# Fitting an antibody Fv to a DUF7668 domain

A helical glutamine, hydrogen-bonded to the backbone of an antibody loop, marked the binding site on a DUF7668 domain-containing protein from Myxococcota. All structures here were generated by a model, and the effects on binding were predicted from them rather than measured.

Target: MDVKLMGQVRRLIEDLAAGRYAAIAADGRAGRLTEAELRTAVEQYGRTLVPMPSDGERLVAIHEQTSQPDAVTLDVPLWTREEGRSDLTLSVTAIKQGEAYTVEVDDLHVL

Starting Fv: VH: QVQLVQSGAELKKPGASVKLSCKASGYTFTGDVISWVKQATGQGLEWIGEIYPSSGETYYNEKFKGRATLTADKSTSTAYMELRSLRSEDSAVYFCARLIILSHYYIWGTGTTVTVSS VL: DIQMTQSPSSLSASVGDRVTITCKASDHLHRRLAWYQQKPGQAPRLLISGASRLQTGVPSRFSGSGTGKDYTLTISSLQPEDFATYYCQQLQGKQKTFGGGTKVEIK

Here is the predicted structure of the unmutated complex.
Amino acid sequence: MDVKLMGQVRRLIEDLAAGRYAAIAADGRAGRLTEAELRTAVEQYGRTLVPMPSDGERLVAIHEQTSQPDAVTLDVPLWTREEGRSDLTLSVTAIKQGEAYTVEVDDLHVL
Amino acid sequence: QVQLVQSGAELKKPGASVKLSCKASGYTFTGDVISWVKQATGQGLEWIGEIYPSSGETYYNEKFKGRATLTADKSTSTAYMELRSLRSEDSAVYFCARLIILSHYYIWGTGTTVTVSS
Amino acid sequence: DIQMTQSPSSLSASVGDRVTITCKASDHLHRRLAWYQQKPGQAPRLLISGASRLQTGVPSRFSGSGTGKDYTLTISSLQPEDFATYYCQQLQGKQKTFGGGTKVEIK
């Protein structure tokens, strides 16, 4: 797993856990969702998000997009105080631009 | 358990306004998105708009912008739609619905029939 | 805004028939699509979410499939209680638009 990519994913999760939805939307990481949609999705779930544990990276699923060679899609299991590993899943598109990654939320969902 | 109970039928004249209510029960209203949908007799479903009760933020279909106003009262767990300057083509059943963001579907309210006639 | 084209607009079928209803979107939905059944005088009832996830309590003769822009609802063996109007809804875009509906009538 690319350390810089995982750093961006962890930062996004930390912002979600801290309720910093406005910051996520303002810097373009909300993707197709608005600040209101991000907030409401987390609130509808009704659990307390926590940061990904140190070994949680093993559970991240990465999918390459054949139509966009510099982009990958990630399915990231989230963690809550009440559940530990949660059914709540964060879907993210990451695009590599030089040595940096930009990340955008595609969805918050349960299966 | 989750229920959206809508106000009773309305009979209105052209040019009047109507304010429809949608009372939520069985969940936390403030963590919700309430959508409104029109269905004219024998016709399909037409999306009107949505409101986020926690912030009061609203989004509208352009066809209804300027005539429809969505509001919410968190203290009574009730969402409202006011439709102004009524015309005969506004005769329809109006549904409210809860958007289940995490699973991508609507839970539908009971519907309110509005009849606009001279 | 994402346009939804649903077909057919109506069909006549007999009990036991296999029924197929399609929705085509003007843009990719990434499977954020629901199917509803509606009987006269009632609110729509959820059948399928996420393109293929059967809602609890919905008979297994209902199934959904599709990806991208093209989605299908199938009733494998039509029953008397299935004569109704069916709608797809996309939940990818900001406006959560519906297909035009398919009325399934007894032959």
């Amino acid at each position: 797993m690319d350390v810089k990519l995982m750093g961006q994913v962890r930062r996004l999760i930390e912002d979600l856990a801290a309720g910093r939805y406005a910051a996520i939307a303002a810097d373009g990481r909300a993707g197709r969702l608005t600040e209101a949609e991000l907030r409401t999705a987390v609130e509808q779930y009704g659990r307390t998000l926590v940061p990904m544990p140190s070994d949680g990276e093993r559970l991240v699923a990465i999918h390459e997009q054949t139509s966009q060679p510099d982009a990958v899609t990630l399915d990231v299991p989230l963690w809550t105080r009440e559940e530990g590993r949660s059914d709540l899943t964060l879907s993210v598109t990451a695009i590599k631009q030089g040595e940096a990654y930009t990340v955008e939320v595609d969805d918050l969902h349960v299966l | 358990q989750v229920q959206l109970v809508q106000s009773g039928a309305e009979l209105k004249k052209p040019g009047a306004s109507v304010k429809l209510s949608c009372k939520a029960s069985g969940y936390t209203f403030t963590g919700d998105v309430i959508s409104w949908v029109k269905q004219a007799t024998g016709q399909g479903l037409e999306w009107i708009g949505e409101i986020y009760p926690s912030s009061g933020e609203t989004y509208y279909n352009e066809k209804f912008k300027g005539r429809a106003t969505l509001t919410a009262d968190k203290s009574t767990s009730t969402a409202y739609m006011e439709l102004r300057s009524l015309r005969s083509e506004d005769s329809a059943v109006y549904f409210c619905a809860r958007l289940i963001i995490l699973s991508h579907y609507y839970i539908w309210g009971t519907g309110t029939t509005v009849t606009v006639s001279s | 805004d994402i346009q939804m084209t649903q077909s057919p607009s109506s069909l006549s079928a007999s009990v036991g028939d296999r029924v197929t209803i399609t929705c085509k979107a003007s843009d990719h939905l990434h499977r954020r699509l629901a199917w509803y059944q509606q009987k006269p005088g009632q609110a729509p009832r959820l059948l399928i979410s996420g393109a293929s996830r059967l809602q609890t309590g919905v008979p297994s003769r209902f199934s959904g499939s599709g990806t991208g822009k093209d989605y299908t609802l199938t009733i494998s063996s039509l029953q008397p209680e299935d004569f109704a109007t069916y709608y797809c809804q996309q939940l990818q875009g900001k406006q959560k638009t519906f297909g035009g509906g398919t009325k399934v009538e007894i032959k």

HC and LC denote the binder's heavy and light chains, each numbered sequentially rather than by an antibody scheme.

Initially, HC Val33, Tyr52 and Ile101 lay against the target helix spanning Ala36 to Tyr45, while the backbones of HC Leu99 and Ile101 bonded to its glutamine, Gln44. LC Lys94 and Lys96 formed salt bridges with target Glu37, and HC His104 and LC Arg32 engaged target Asp107.

## Round 1: HC Asp32His

Our model suggested that HC Asp32His greatly hindered recognition of the target. This CDR-H1 aspartate had only grazed target Thr40 and Gln44, and the histidine variant could not be placed reliably. Such light contacts did not explain so large a loss. The starting design remained the current lead.

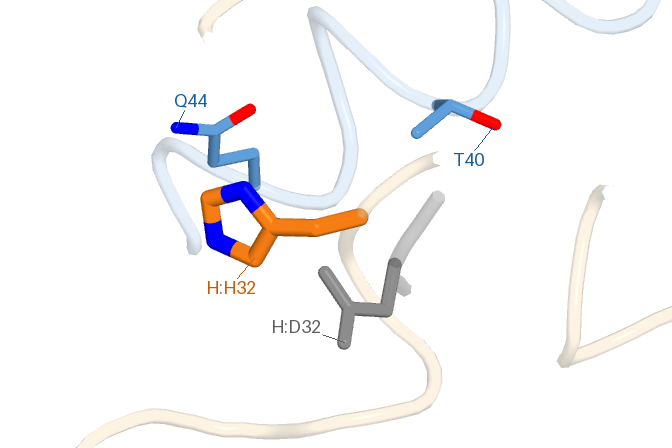
HC Asp32His near target Thr40 and Gln44, with the old side chain gray, the new one orange and target residues blue. Dashes in these pictures mark polar contacts in a single prediction; the text counts only contacts that most of the models share.

## Round 2: HC Leu102Phe

The HC Leu102Phe variant's predicted affinity decreased. The CDR-H3 leucine had nestled among target Ala41, Tyr45, Leu88, Leu108, His109 and Val110. Phenylalanine kept the main-chain hydrogen bond to target Val110 but rested only against Gln44, Tyr45 and Val110, suggesting that the rigid ring fitted this largely nonpolar patch less well. Leucine was retained.

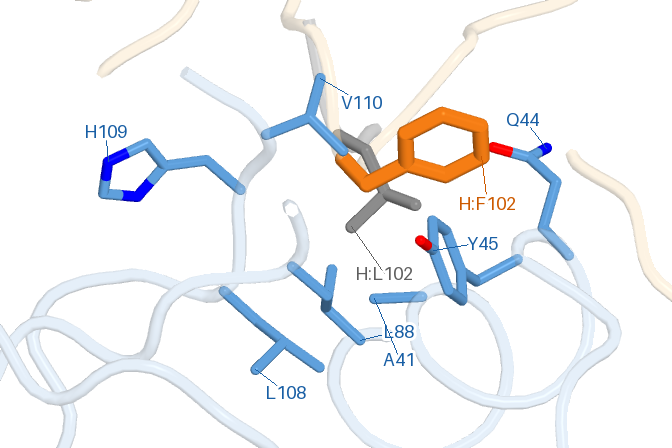
HC Leu102Phe with target Ala41, Gln44, Tyr45, Leu88, Leu108 and Val110.

## Round 3: HC Tyr52Val

HC Tyr52Val was introduced in CDR-H2, and the predicted outcome was a decline in binding. Tyrosine had covered target Ala36, Glu37 and Thr40, whereas valine reached only Ala36. The smaller side chain probably could not span this turn of helix, and it was discarded.

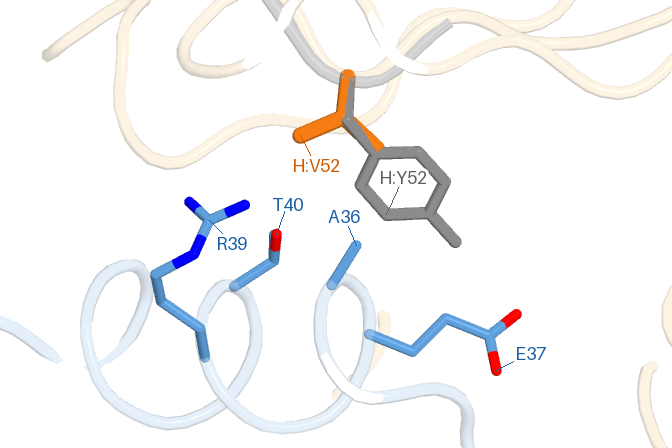
HC Tyr52Val with target Ala36, Glu37, Arg39 and Thr40.

## Round 4: HC Tyr52Phe

The model classified HC Tyr52Phe as affinity-enhancing. Phenylalanine covered target Ala36, Glu37 and Thr40 just as tyrosine had, so the contacts alone did not explain the gain. Removing the hydroxyl may have spared the cost of partly burying a polar group while preserving the ring. This variant became the current lead.

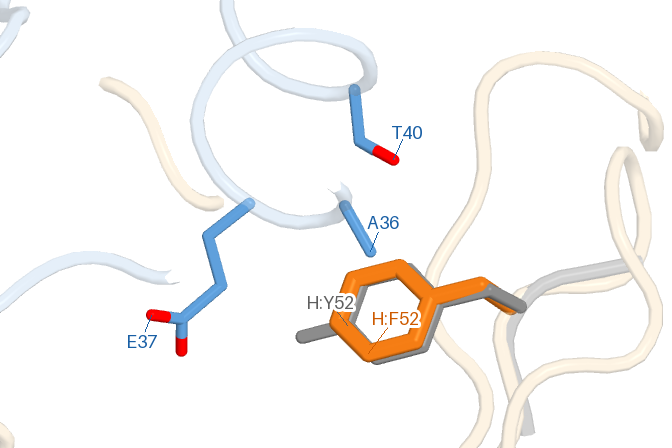
HC Tyr52Phe with target Ala36, Glu37 and Thr40.

## Round 5: HC Asp32Thr + HC Phe52Thr

Following HC Asp32Thr + HC Phe52Thr, the Fv was expected to bind far less tightly. HC Thr32, like aspartate, merely brushed target Thr40 and Gln44. HC Thr52 kept target Ala36 but lost Glu37 and Thr40, as valine had. This was consistent with a need for a ring, although either mutation could have contributed. Neither was kept.

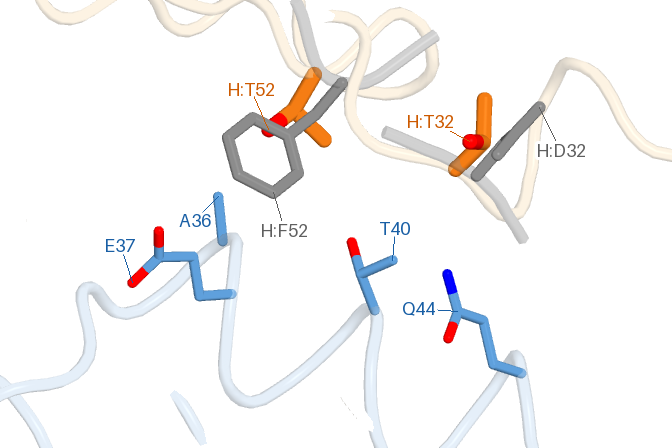
HC Asp32Thr + HC Phe52Thr with target Ala36, Glu37, Thr40 and Gln44.

## Round 6: HC Phe52Tyr + LC Leu91Tyr

HC Phe52Tyr + LC Leu91Tyr gave a much worse predicted binder. The restored HC tyrosine touched the same helix residues, and LC Tyr91 in CDR-L3 preserved a backbone hydrogen bond to target Arg32. However, LC Gln92 lost its own bond to that arginine, and HC Val33 lost its packing against target Thr40. Because the reversion was already unfavorable, the share due to LC Tyr91 was uncertain. The current lead stood.

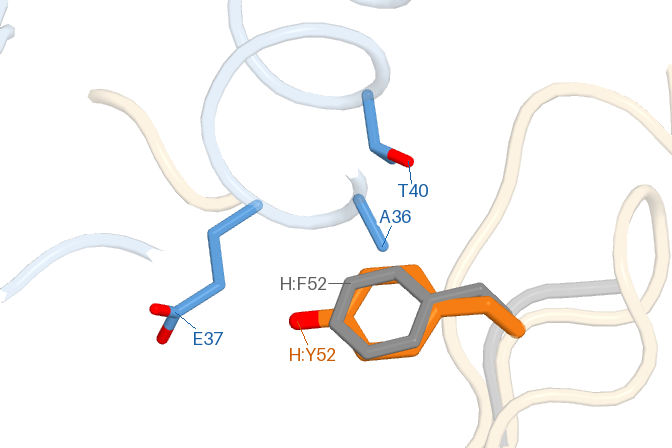
HC Phe52Tyr with target Ala36, Glu37 and Thr40.

## Round 7: HC Leu102Gly + LC Leu91Glu

Our model suggested that HC Leu102Gly + LC Leu91Glu severely hindered recognition. No dependable bound arrangement emerged. Glycine removed the side chain lying against target Tyr45, Leu88 and Leu108 and may have loosened CDR-H3, while glutamate added charge at a position whose backbone had bonded to target Arg32. Their effects could not be separated, and both were dropped.

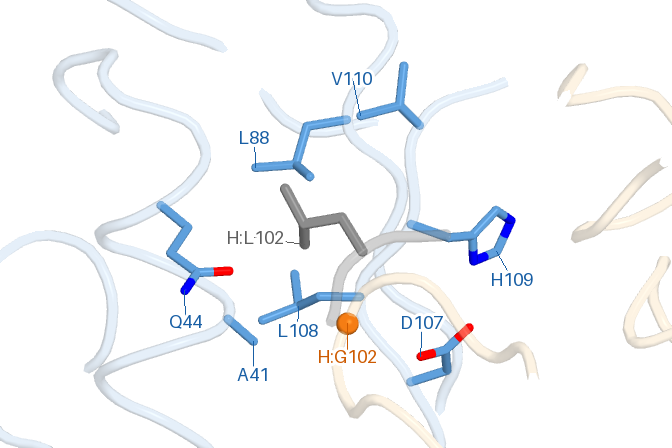
HC Leu102Gly with target Ala41, Gln44, Leu88, Leu108 and Val110.

## Round 8: HC Gly31Tyr + HC Ile100Thr

The computed affinity of the HC Gly31Tyr + HC Ile100Thr variant decreased sharply. Where glycine had skimmed the helix, HC Tyr31 gained packing and a backbone hydrogen bond with target Gln44. HC Thr100 lost isoleucine's faint contact with that glutamine. The backbone bonds from HC Leu99 and Ile101 to target Gln44 also disappeared, which plausibly outweighed the new contacts. The pair was rejected.

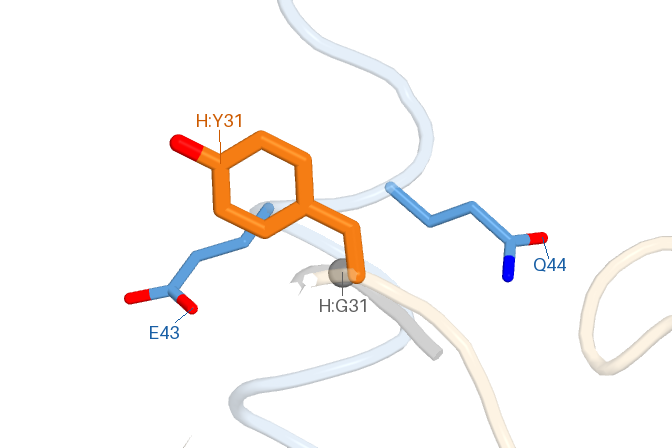
HC Gly31Tyr with target Glu43 and Gln44.

## Round 9: HC Val33Ile

HC Val33Ile was made in CDR-H1, and the predicted outcome was essentially no change. Both branched, nonpolar side chains rested on target Thr40, so the extra carbon apparently added little. HC Ile101 lost its packing against target Gln44 without evident penalty. Valine stayed.

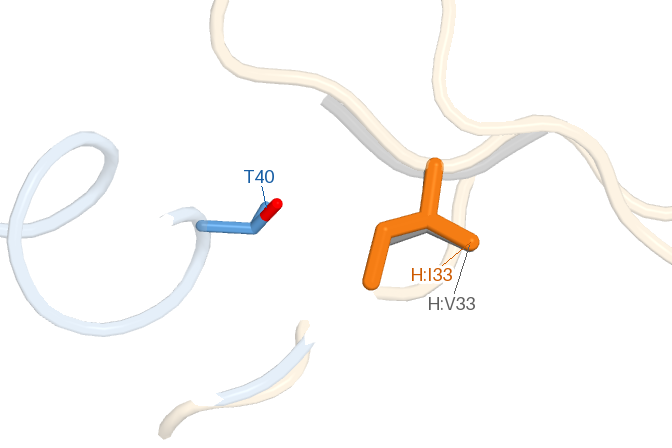
HC Val33Ile with target Thr40.

## Round 10: HC Phe52Tyr + LC His30Tyr

The model classified HC Phe52Tyr + LC His30Tyr as strongly affinity-reducing. HC Tyr52 still covered the helix, and neither residue at LC position 30, in CDR-L1, touched the target consistently. HC Ile101 lost packing against target Glu37 and Gln44. The returning hydroxyl probably contributed, but the contacts left the size of the decline unexplained. Neither mutation was retained.

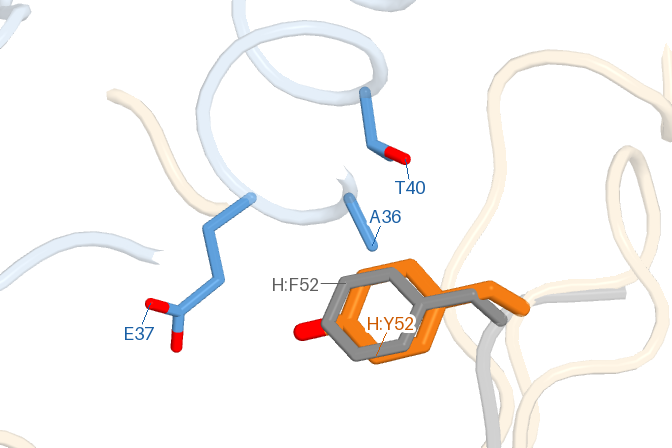
HC Phe52Tyr beside target Ala36, Glu37 and Thr40.

## Round 11: HC Arg98Ile + HC Ile101Thr

Following HC Arg98Ile + HC Ile101Thr, the Fv was predicted to bind much less tightly. HC Thr101 kept the backbone bond to target Gln44 and the contact with Ala41, but no longer packed against Glu37 or Gln44. HC Ile98 lost arginine's marginal contact with target Gln44. Reduced nonpolar coverage or altered support at the base of CDR-H3 could have been responsible. The current lead was unchanged.

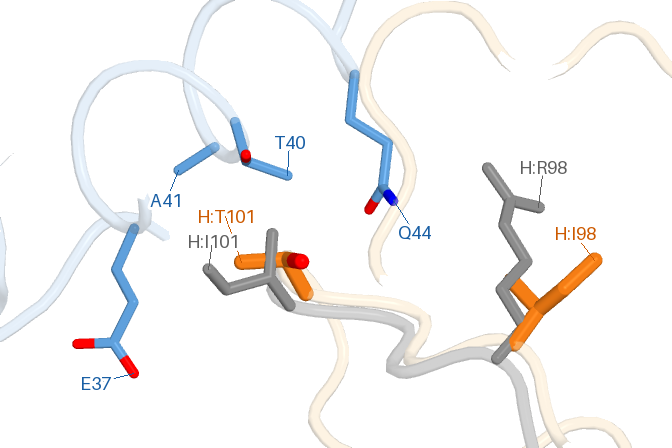
HC Arg98Ile + HC Ile101Thr with target Glu37, Thr40, Ala41 and Gln44.

## Round 12: HC Leu102Tyr + LC Gln95Pro

HC Leu102Tyr + LC Gln95Pro gave a better predicted binder. Like phenylalanine in round 2, tyrosine traded leucine's broad packing for target Gln44, Tyr45 and Val110, keeping the main-chain bond. LC Arg53 gained a hydrogen bond to the target Val110 backbone, and LC Lys94 took over from Lys96 in pairing with target Glu37.

LC Pro95, like glutamine, made no lasting target contact, but it may have stiffened CDR-L3. Since a ring alone had been unfavorable, the gain might have reflected the hydroxyl, the proline or both. The pair entered the current lead.

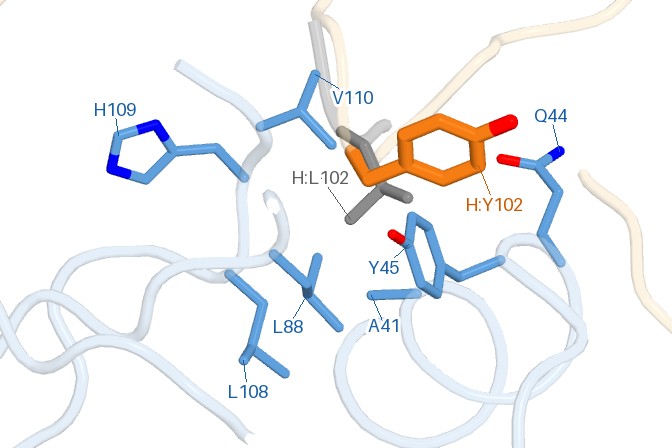
HC Leu102Tyr with target Ala41, Gln44, Tyr45, Leu88, Leu108 and Val110.

## Round 13: HC Gly31Asp + HC Ile100Val

Our model suggested that HC Gly31Asp + HC Ile100Val greatly hindered recognition. Both original residues had lain lightly against target Gln44. The variant docked differently, with HC Asp31 forming a salt bridge to target Arg58 and contacting Leu59 and Arg85, while HC Val100 had no stable partner. Repulsion from target Glu43 or a change in CDR-H3 shape may have disfavored the original arrangement. Both mutations were discarded.

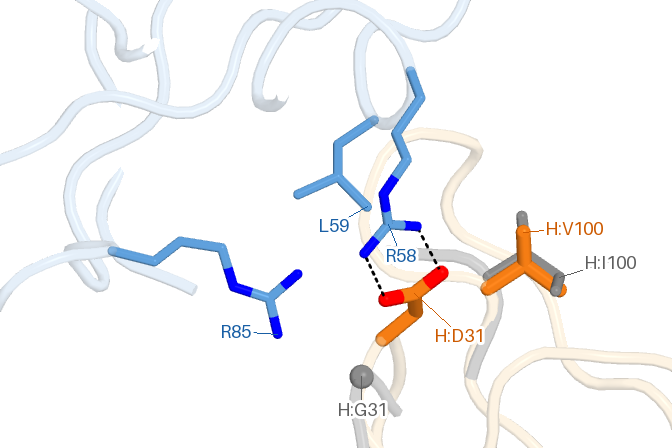
HC Gly31Asp + HC Ile100Val with target Arg58, Leu59 and Arg85, the old binder superimposed on the new pose.

## Round 14: HC Gly31Ser + LC Gln92Glu

The predicted affinity of the HC Gly31Ser + LC Gln92Glu variant increased. Serine packed against target Glu43, which glycine had scarcely reached. LC Glu92 kept the backbone hydrogen bond to target Arg32 and added a salt bridge, perhaps also easing the repulsion between that arginine and the nearby LC Arg32. Neither mutation was tested alone, and both joined the current lead.

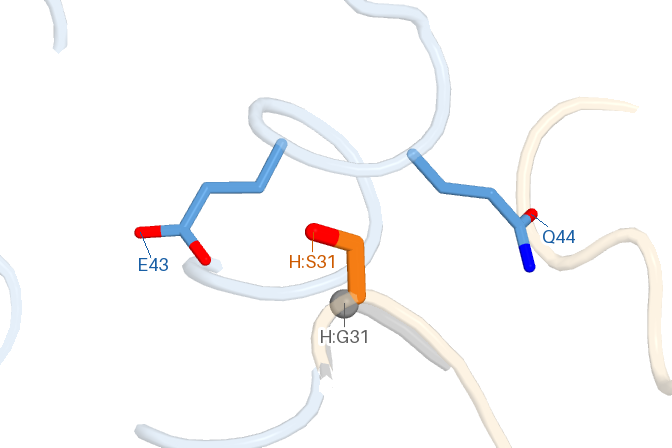
HC Gly31Ser with target Glu43 and Gln44.

## Round 15: HC Ile100Leu + HC Tyr102Leu

HC Ile100Leu + HC Tyr102Leu was introduced, and the predicted outcome was a decline. HC Leu102 recovered its broad packing, including target Leu88 and Leu108, but LC Arg53 lost its bond to target Val110. HC Leu100, like isoleucine, only grazed target Gln44. The lost bond or a subtle change in loop shape might have outweighed the wider packing. The pair was not adopted.

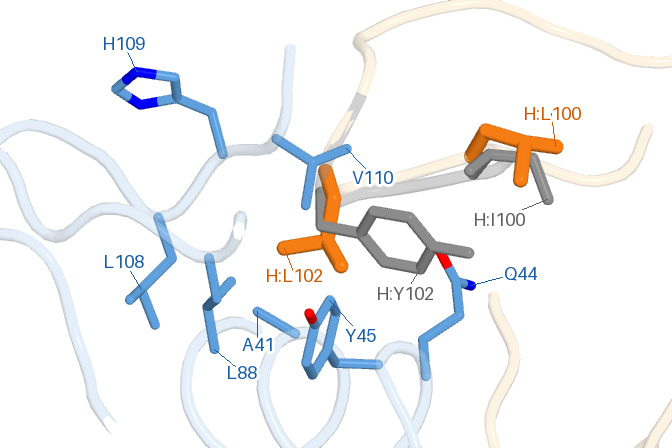
HC Ile100Leu + HC Tyr102Leu with target Gln44, Tyr45, Leu88, Leu108 and Val110.

## The final design

The best design came from round 14 and was predicted to bind far better than the starting Fv, with a confidently modelled interface. It carried HC Gly31Ser + HC Tyr52Phe + HC Leu102Tyr + LC Gln92Glu + LC Gln95Pro.

Final Fv: VH: QVQLVQSGAELKKPGASVKLSCKASGYTFTSDVISWVKQATGQGLEWIGEIFPSSGETYYNEKFKGRATLTADKSTSTAYMELRSLRSEDSAVYFCARLIIYSHYYIWGTGTTVTVSS VL: DIQMTQSPSSLSASVGDRVTITCKASDHLHRRLAWYQQKPGQAPRLLISGASRLQTGVPSRFSGSGTGKDYTLTISSLQPEDFATYYCQQLEGKPKTFGGGTKVEIK

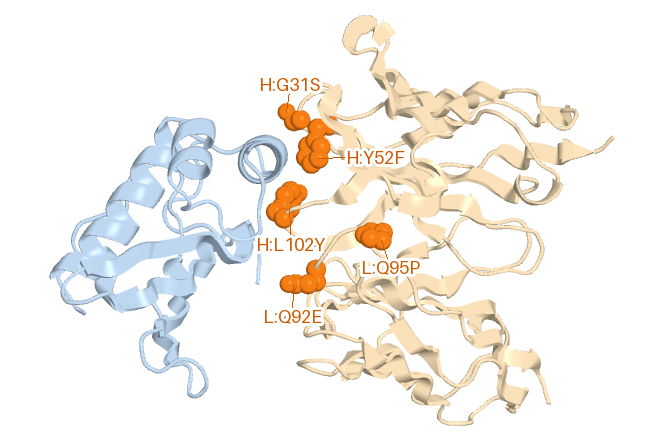
The final complex, with the target pale blue, the binder pale orange and side chains that differ from the start as orange spheres.

## What this target wants from a binder

Along the target helix, the predictions favored nonpolar coverage: phenylalanine at HC 52, isoleucine at HC 101, and valine or isoleucine at HC 33. Target Gln44 was held by hydrogen bonds from HC Asp32 and the CDR-H3 backbone, while a small, neutral serine at HC 31 met target Glu43. At HC 102, the favored choice was tyrosine, accompanied by LC Pro95, with its main chain bonded to target Val110.

Around this core, the predictions favored complementary polar partners: LC Glu92 for target Arg32, a CDR-L3 lysine for target Glu37, LC Arg32 and HC His104 for target Asp107, and LC Arg53 for the target Val110 backbone.

They argued against small residues or tyrosine at HC 52, histidine at HC 32 and phenylalanine alone at HC 102. Less certainly, because the mutations came in pairs, they disfavored glycine at HC 102, bulky or acidic residues at HC 31, and replacement of HC Arg98, Ile100 or Ile101, or LC His30 or Leu91.